The target is an OsmC family protein.

Target sequence: METKVVWDGKMQFTGTTPSNFNIVMDAVPEHGGENKGPAPMELIPVALGGCTGMDVISILNKMKEKVEHFEMRITTERATEHPKVYTKVHIEYIFKGENLNEENIKKAIELSQNKYCSVSAILRGTAEVTYSYKIL

Starting minibinder sequence: SSPEAKLERAREIGEEWLEEYLADPKAYAGFNEGRELEFFIMLMDMLIMQIENAGASEELAQEYIQMIEEMKERAREKAAQ

Here is the predicted structure of the unmutated complex.
């Protein structure tokens, strides 16, 4: 599979995934950009949420949990010296729904984070990855 | 419910899901690019976690885990056809 990233001028780059979706990246003006898209490092927490979110929601749907709202809030810390890798990542999973089974939620998250989420596994190469959940 | 009842419930769920998978693997396509076997295996791993956390003796838990592992193997054999 091939990903293509093309320089658009200044600090802007457009990535094209193997599935033919485009993602525009840029820098803030303080770093020579025009703020026309996320910085590259910002895409990593977004990919993390997508990866683990798909694991979690697919498991809960199979368990017939009636999830009406699901979101993740991801906070990060980076090293102070170059390369400024992520050193801490925390994922808060937030659920709202009817009569949700808390044990199923805990196990779905645990299974994703400890075995199936590839982005979490990659991040654990430089970061402590922790998680919590809340049921509204 | 007792630890033994939790183990038996996990086994029952596993048998129901295995029957469904063997009859129609496409029911396990989900949103992940037709990765039916991988999704089935992930669900079986959740059942193993339930067995490990049920509070039963290690010997009894391992007996039930082996039953789930055999279900995984039957699904792998189906997928290889």
């Amino acid at each position: 599979m091939e990903t293509k990233v093309v320089w658009d001028g200044k600090m802007q780059f457009t990535g094209t995934t193997p599935s033919n979706f485009n993602i525009v990246m840029d820098a803030v003006p303080e770093h020579g950009g025009e703020n026309k898209g996320p910085a590259p490092m910002e895409l990593i927490p977004v990919a993390l949420g997508g990866c683990t979110g798909m694991d979690v929601i697919s498991i809960l749907n199979k368990m017939k949990e009636k999830v009406e709202h699901f979101e993740m809030r991801i906070t990060t810390e980076r090293a102070t010296e170059h390369p400024k890798v992520y050193t801490k990542v925390h994922i808060e999973y937030i659920f709202k729904g009817e009569n949700l089974n808390e044990e199923n939620i805990k196990k779905a998250i645990e299974l994703s984070q400890n075995k199936y989420c590839s982005v979490s596994a990659i991040l654990r190469g430089t970061a402590e990855v922790t998680y919590s959940y809340k049921i509204l | 419910s007792s630890p033994e009842a939790k183990l038996e419930r996990a086994r029952e769920i596993g048998e129901e899901w295995l029957e469904e998978y063997l009859a129609d693997p496409k029911a396990y396509a989900g949103f992940n690019e037709g990765r039916e076997l991988e999704f089935f295996i992930m669900l079986m791993d959740m059942l193993i976690m339930q067995i490990e956390n049920a509070g039963a003796s290690e010997e009894l838990a391992q007996e039930y885990i082996q039953m789930i592992e055999e279900m995984k193997e039957r699904a792998r054999e189906k997928a290889a056809q």

All structures and outcomes described here are computed predictions, and none has been checked by measurement.

The first candidate carries p.Met42Arg, in the binder's third helix, where the methionine rests against the target's Ile59, Leu111 and Tyr116. It is predicted to bind far more weakly than the starting design. No reliable pose emerges, so the reason can only be inferred: arginine brings a long, positively charged side chain to a largely nonpolar patch, close to the target's own positive Lys115.

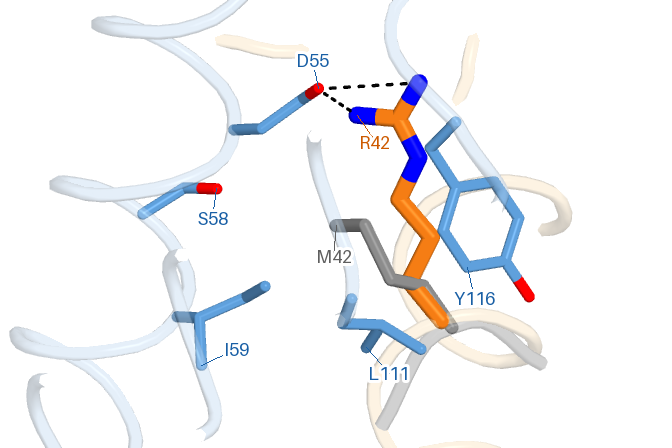
The edit p.Met42Arg, with the old side chain in gray, the new one in orange and target residues, including Ile59, Leu111 and Tyr116, in blue. Dashes in these pictures mark polar contacts in a single prediction; the text follows the consensus of the predictions, so the two can differ.

In the binder's first helix, p.Glu20Gln removes the charge from a residue that forms a salt bridge with the target's Lys62. The result is a poorer predicted binder than the starting design. Gln20 still hydrogen bonds to the lysine, but a neutral amide probably holds it less firmly than a carboxylate does. Nearby contacts also rearrange, and the binder's Tyr28 loses its own hydrogen bond to that lysine.

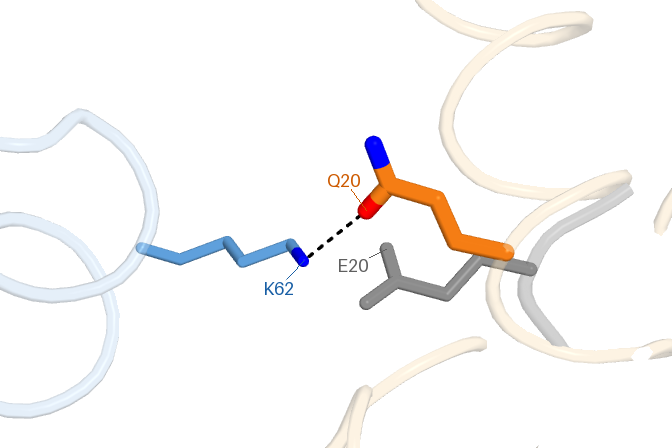
The edit p.Glu20Gln beside the target's Lys62.

With p.Met42Phe, an aromatic ring replaces the flexible methionine lying against the target's Ile59, Leu111 and Tyr116. This candidate is expected to be a weaker binder than the starting design. Phe42 keeps those neighbors and also reaches the target's Asp55 and Ser112, so lost contact does not explain the result. A rigid ring may simply fit less comfortably beside these polar groups.

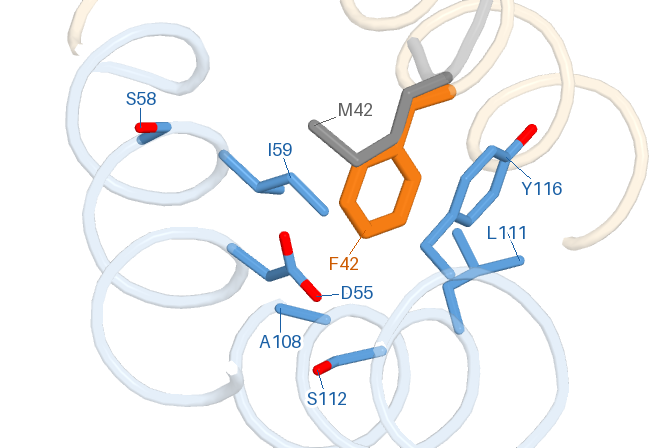
The edit p.Met42Phe among target residues including Asp55, Ile59, Leu111, Ser112 and Tyr116.

Farther along the third helix, p.Met49Asp changes a side chain that lies across the target's Lys107, Glu110 and Leu111. The candidate is predicted to bind more weakly, and the starting design stays in place. Asp49 touches only Lys107 and forms no salt bridge with it. Aspartate is probably too short to cover the same surface, and its charge may be unwelcome near Glu110.

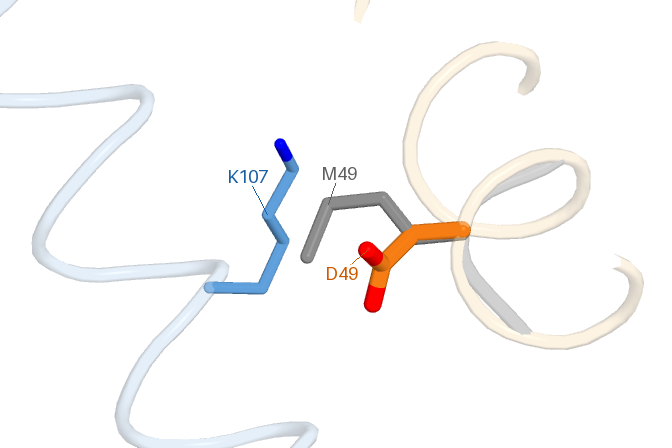
The edit p.Met49Asp near the target's Lys107, with the old binder overlaid on the new pose.

The next candidate combines p.Phe31Trp and p.Met42Tyr. The binder's Phe31 sits in a loop and touches the target's Met54, while Met42 meets the target's Ile59, Leu111 and Tyr116. Together the edits give a much poorer predicted binder than the starting design, with no dependable pose. Both enlarge a side chain at the interface, so crowding is plausible, but neither can be blamed alone.

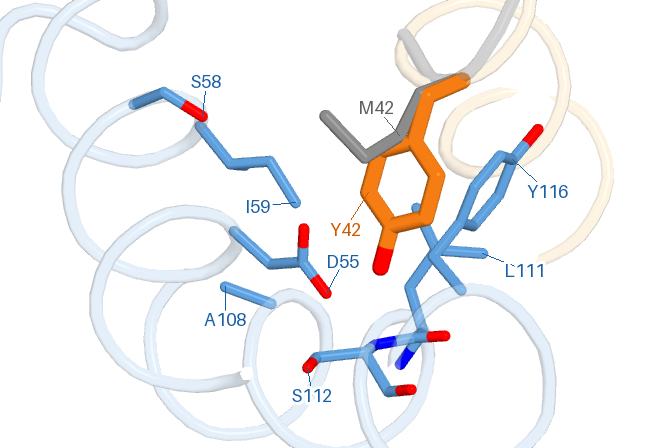
The edit p.Met42Tyr, overlaid on the earlier pose, with target residues including Ile59, Leu111 and Tyr116.

The edit p.Asn32His alters a binder loop residue that has no consistent contact with the target. This candidate is predicted to bind more tightly and becomes the best design so far, so His32 is carried forward. The histidine has no consistent partner either, although the binder's Asn53 now touches the target's Lys107. The contacts do not clearly explain the gain, which may be an indirect effect of loop shape.

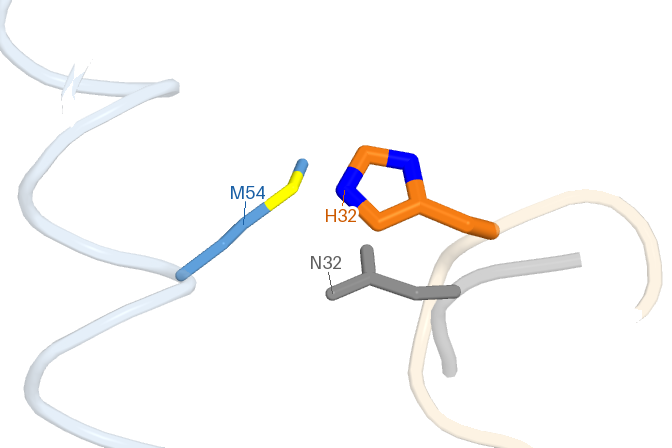
The edit p.Asn32His with the target's Met54.

In the same loop, p.Phe31Tyr adds a hydroxyl to a ring that, in the best design so far, touches the target's Met54 and Ser58. Predicted binding is about the same, and the edit is not kept. Tyr31 stays against Met54 and hydrogen bonds to the target's Asp55, but no longer touches Ser58. The new bond may only offset that loss and the cost of drawing polar groups out of water.

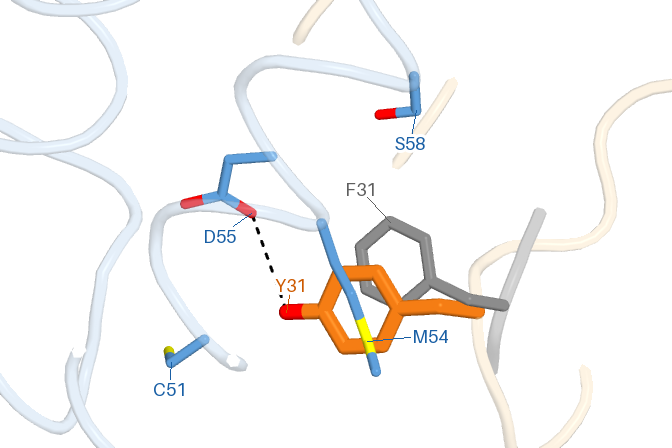
The edit p.Phe31Tyr with the target's Cys51, Met54, Asp55 and Ser58.

Another candidate pairs p.Phe31Leu with p.Met42Ile. Beforehand, the phenylalanine contacts the target's Met54 and Ser58, and the methionine contacts its Ile59 and Tyr116. The pair is expected to make a far weaker binder than the best design so far. Leu31 touches the target's Asp55 instead, Ile42 trades Ile59 for Leu111, and the binder's Asp45 loses its hydrogen bond to Tyr116. The shorter, branched side chains may seat the binder differently, though their effects cannot be separated.

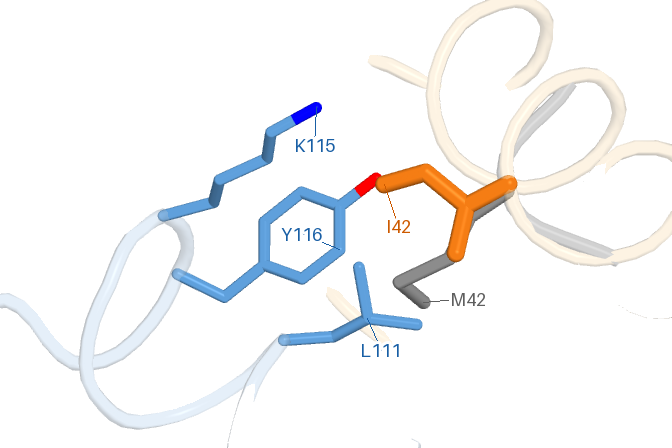
The edit p.Met42Ile with the target's Leu111, Lys115 and Tyr116, the old binder overlaid on the new pose.

The edits p.Leu43Gln and p.Asn53Arg both fall in the third helix, where the leucine leans on the target's Lys62 and the asparagine on its Lys107. This candidate is predicted to bind much more weakly and cannot be placed on the target with confidence. Glutamine may forfeit nonpolar contact with the carbon chain of Lys62, and arginine may repel Lys107. Either or both could be responsible.

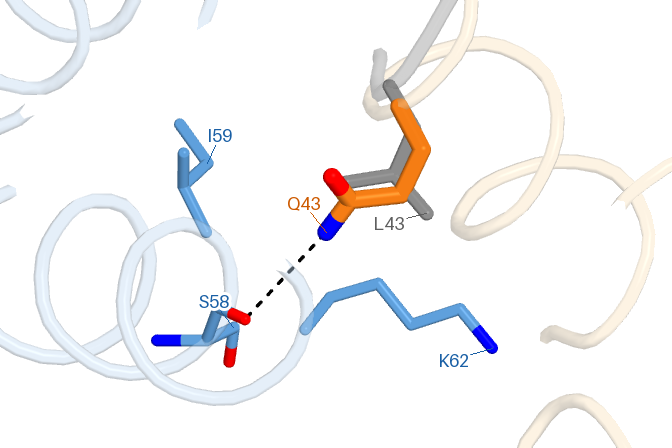
The edit p.Leu43Gln with the target's Ser58, Ile59 and Lys62.

Next, p.Glu20Asp shortens the acid that pairs with the target's Lys62, while p.Met42Leu reshapes the side chain against its Ile59 and Tyr116. A far poorer predicted binder results, again without a trustworthy pose. Each edit preserves chemical class, which suggests that reach or shape matters at one or both positions.

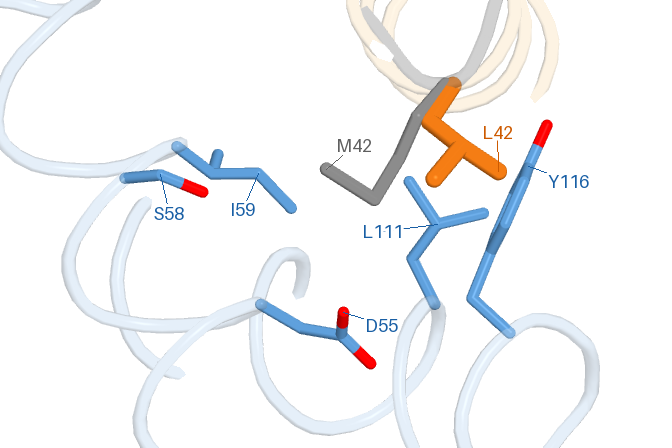
The edit p.Met42Leu, overlaid on the earlier pose, with target residues including Ile59, Leu111 and Tyr116.

The edit p.Ile41Met changes a third-helix residue that only grazes the target's Tyr116. The candidate is expected to bind about as well as the best design so far and is not adopted. Met41 makes the same glancing contact, so this position probably lies too near the edge of the interface for the swap to matter.

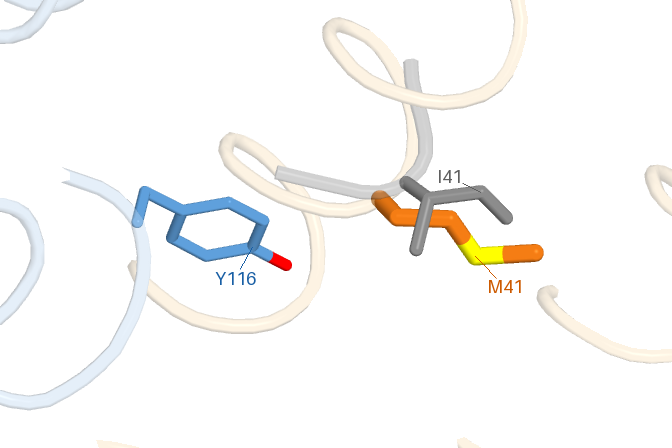
The edit p.Ile41Met beside the target's Tyr116.

Back in the binder's loop, p.Glu33Asp shortens a residue with no lasting target contact. Predicted binding is essentially unchanged, and Glu33 stays. Asp33 finds no partner either, and keeping the same charge away from the target presumably disturbs little.

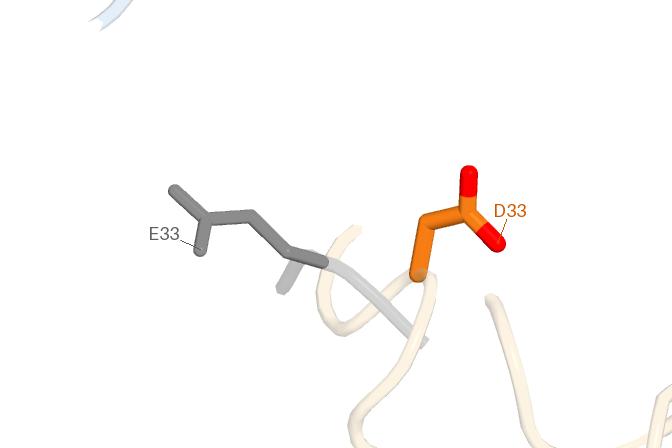
The edit p.Glu33Asp, with the old binder overlaid on the new pose and no target residue near enough to draw.

A further candidate carries p.Met42Trp and p.Asn53Ser, replacing the methionine against the target's Ile59 and Tyr116 and the asparagine against its Lys107. It is expected to be a much weaker binder. Trp42 touches only Tyr116, Ser53 has no regular contact, and the binder's Met46 parts from the target's Asn104. The bulky indole may keep the helix from settling, but the serine could share the blame.

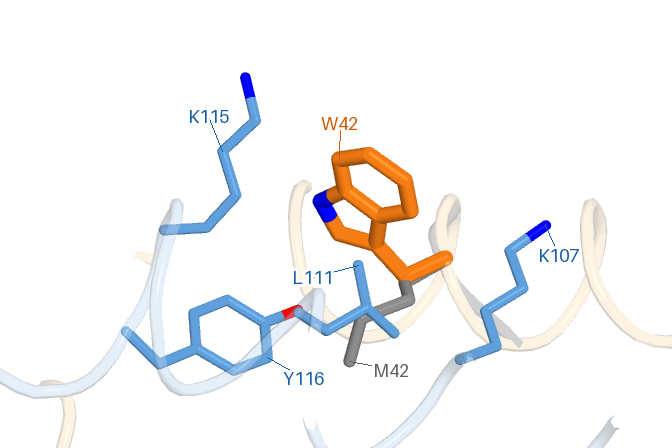
The edit p.Met42Trp with the target's Lys107, Leu111, Lys115 and Tyr116, the old binder overlaid on the new pose.

With p.Met42Asp, a short, acidic side chain takes the place of the methionine against the target's Ile59 and Tyr116. The candidate is predicted to bind far more tightly and becomes the best design so far, carrying Asp42 along with His32. Asp42 touches the target's Leu111, forms a salt bridge with Lys115 and hydrogen bonds to Tyr116.

The pose also shifts. The binder's Glu16 now pairs with the target's Lys64, and His32 hydrogen bonds to the target's Asp55. The binder's Tyr28 exchanges its earlier hydrogen bond to the target's Lys62 for a backbone one, while its Phe31 and Phe39 leave the target's Ser58. A likely reading is that a small acid at position 42 can satisfy both the lysine's charge and the tyrosine's hydroxyl, which methionine, arginine and the aromatic or branched replacements cannot do. Part of the gain may come from the new pose as a whole.

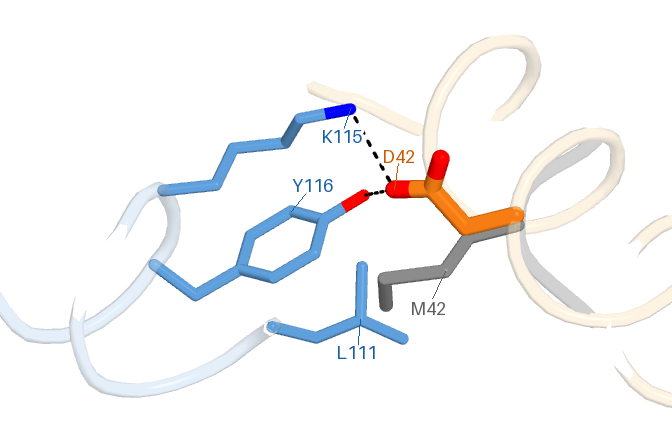
The edit p.Met42Asp with the target's Leu111, Lys115 and Tyr116, the old binder overlaid on the new pose.

The edits p.Trp17Asn and p.Tyr28Phe come together. Trp17, in the binder's first helix, lies against the target's Lys62 and Met63, while Tyr28, in the second, touches Lys62 and makes a backbone hydrogen bond to it. This is a better predicted binder, and both edits join the best design so far. Asn17 hydrogen bonds to the backbone of Lys62, and Phe28 keeps the tyrosine's contacts, which evidently need no hydroxyl. The binder's Ile13 now reaches the target's Met63 and Lys64, and its Leu43 gains contact with Met63 as its Gln50 loses it. Removing the large indole may let the first helix approach more closely, but neither edit can be credited alone.

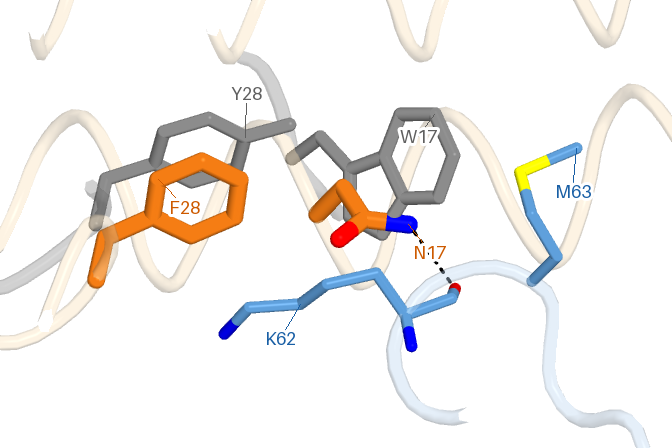
The edits p.Trp17Asn and p.Tyr28Phe with the target's Lys62 and Met63.

The edit p.Arg35Lys changes a binder loop residue that rests on the target's Tyr116 and hydrogen bonds to the backbone of its Lys115. The candidate is predicted to bind about equally well, so Arg35 remains. Lys35 keeps the tyrosine contact but loses the hydrogen bond, suggesting that this bond contributes little.

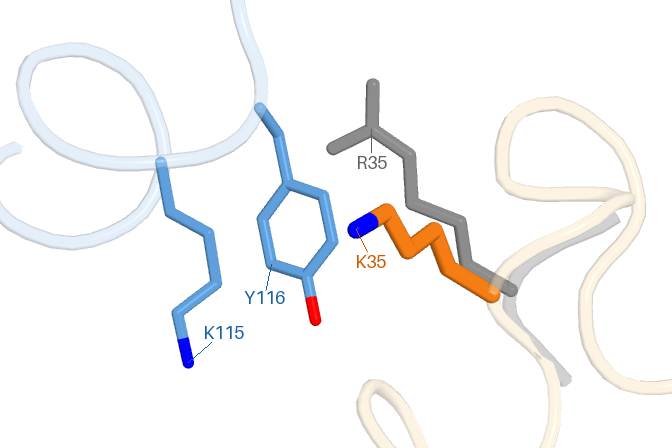
The edit p.Arg35Lys with the target's Lys115 and Tyr116.

The best design overall carries p.Trp17Asn, p.Tyr28Phe, p.Asn32His and p.Met42Asp. It is predicted to bind far more tightly than the starting design, with a confidently modelled interface.

Final sequence: SSPEAKLERAREIGEENLEEYLADPKAFAGFHEGRELEFFIDLMDMLIMQIENAGASEELAQEYIQMIEEMKERAREKAAQ

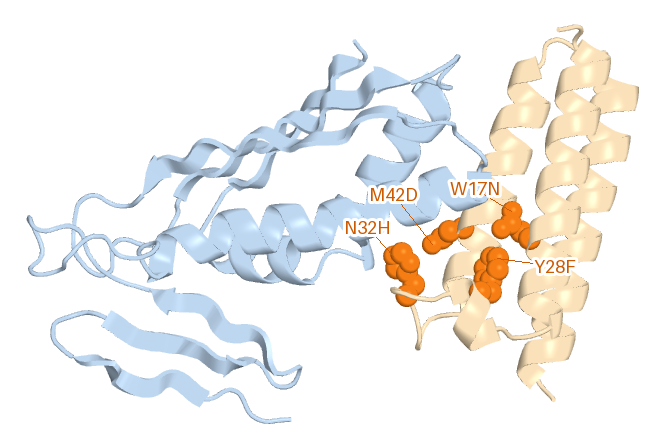
The whole final complex, with the target in pale blue, the binder in pale orange and the side chains that differ from the start as orange spheres.

Against this target, the predictions favor a binder that covers a nonpolar patch and meets the surrounding lysines with acids. In the binder's third helix, the nonpolar Phe39, Leu43, Met46 and Leu47 together cover the target's Ile59, Met63 and Leu111, and methionine suits position 49 better than aspartate. The clearest preference is for aspartate at binder position 42, facing the target's Lys115 and Tyr116. Around the target's Lys62, the predictions favor glutamate at binder position 20 and the combination of Asn17 and Phe28, with Glu16 pairing with the target's nearby Lys64. In the binder's loop, they favor histidine at 32 and accept phenylalanine or tyrosine at 31, while conservative edits at 33, 35 and 41 make little difference.

The predictions argue against arginine or phenylalanine at binder position 42 and against neutralizing Glu20. Tyrosine, tryptophan, leucine and isoleucine at 42 also look unfavorable, as do Gln43 and Arg53, although each of these appears only alongside another edit.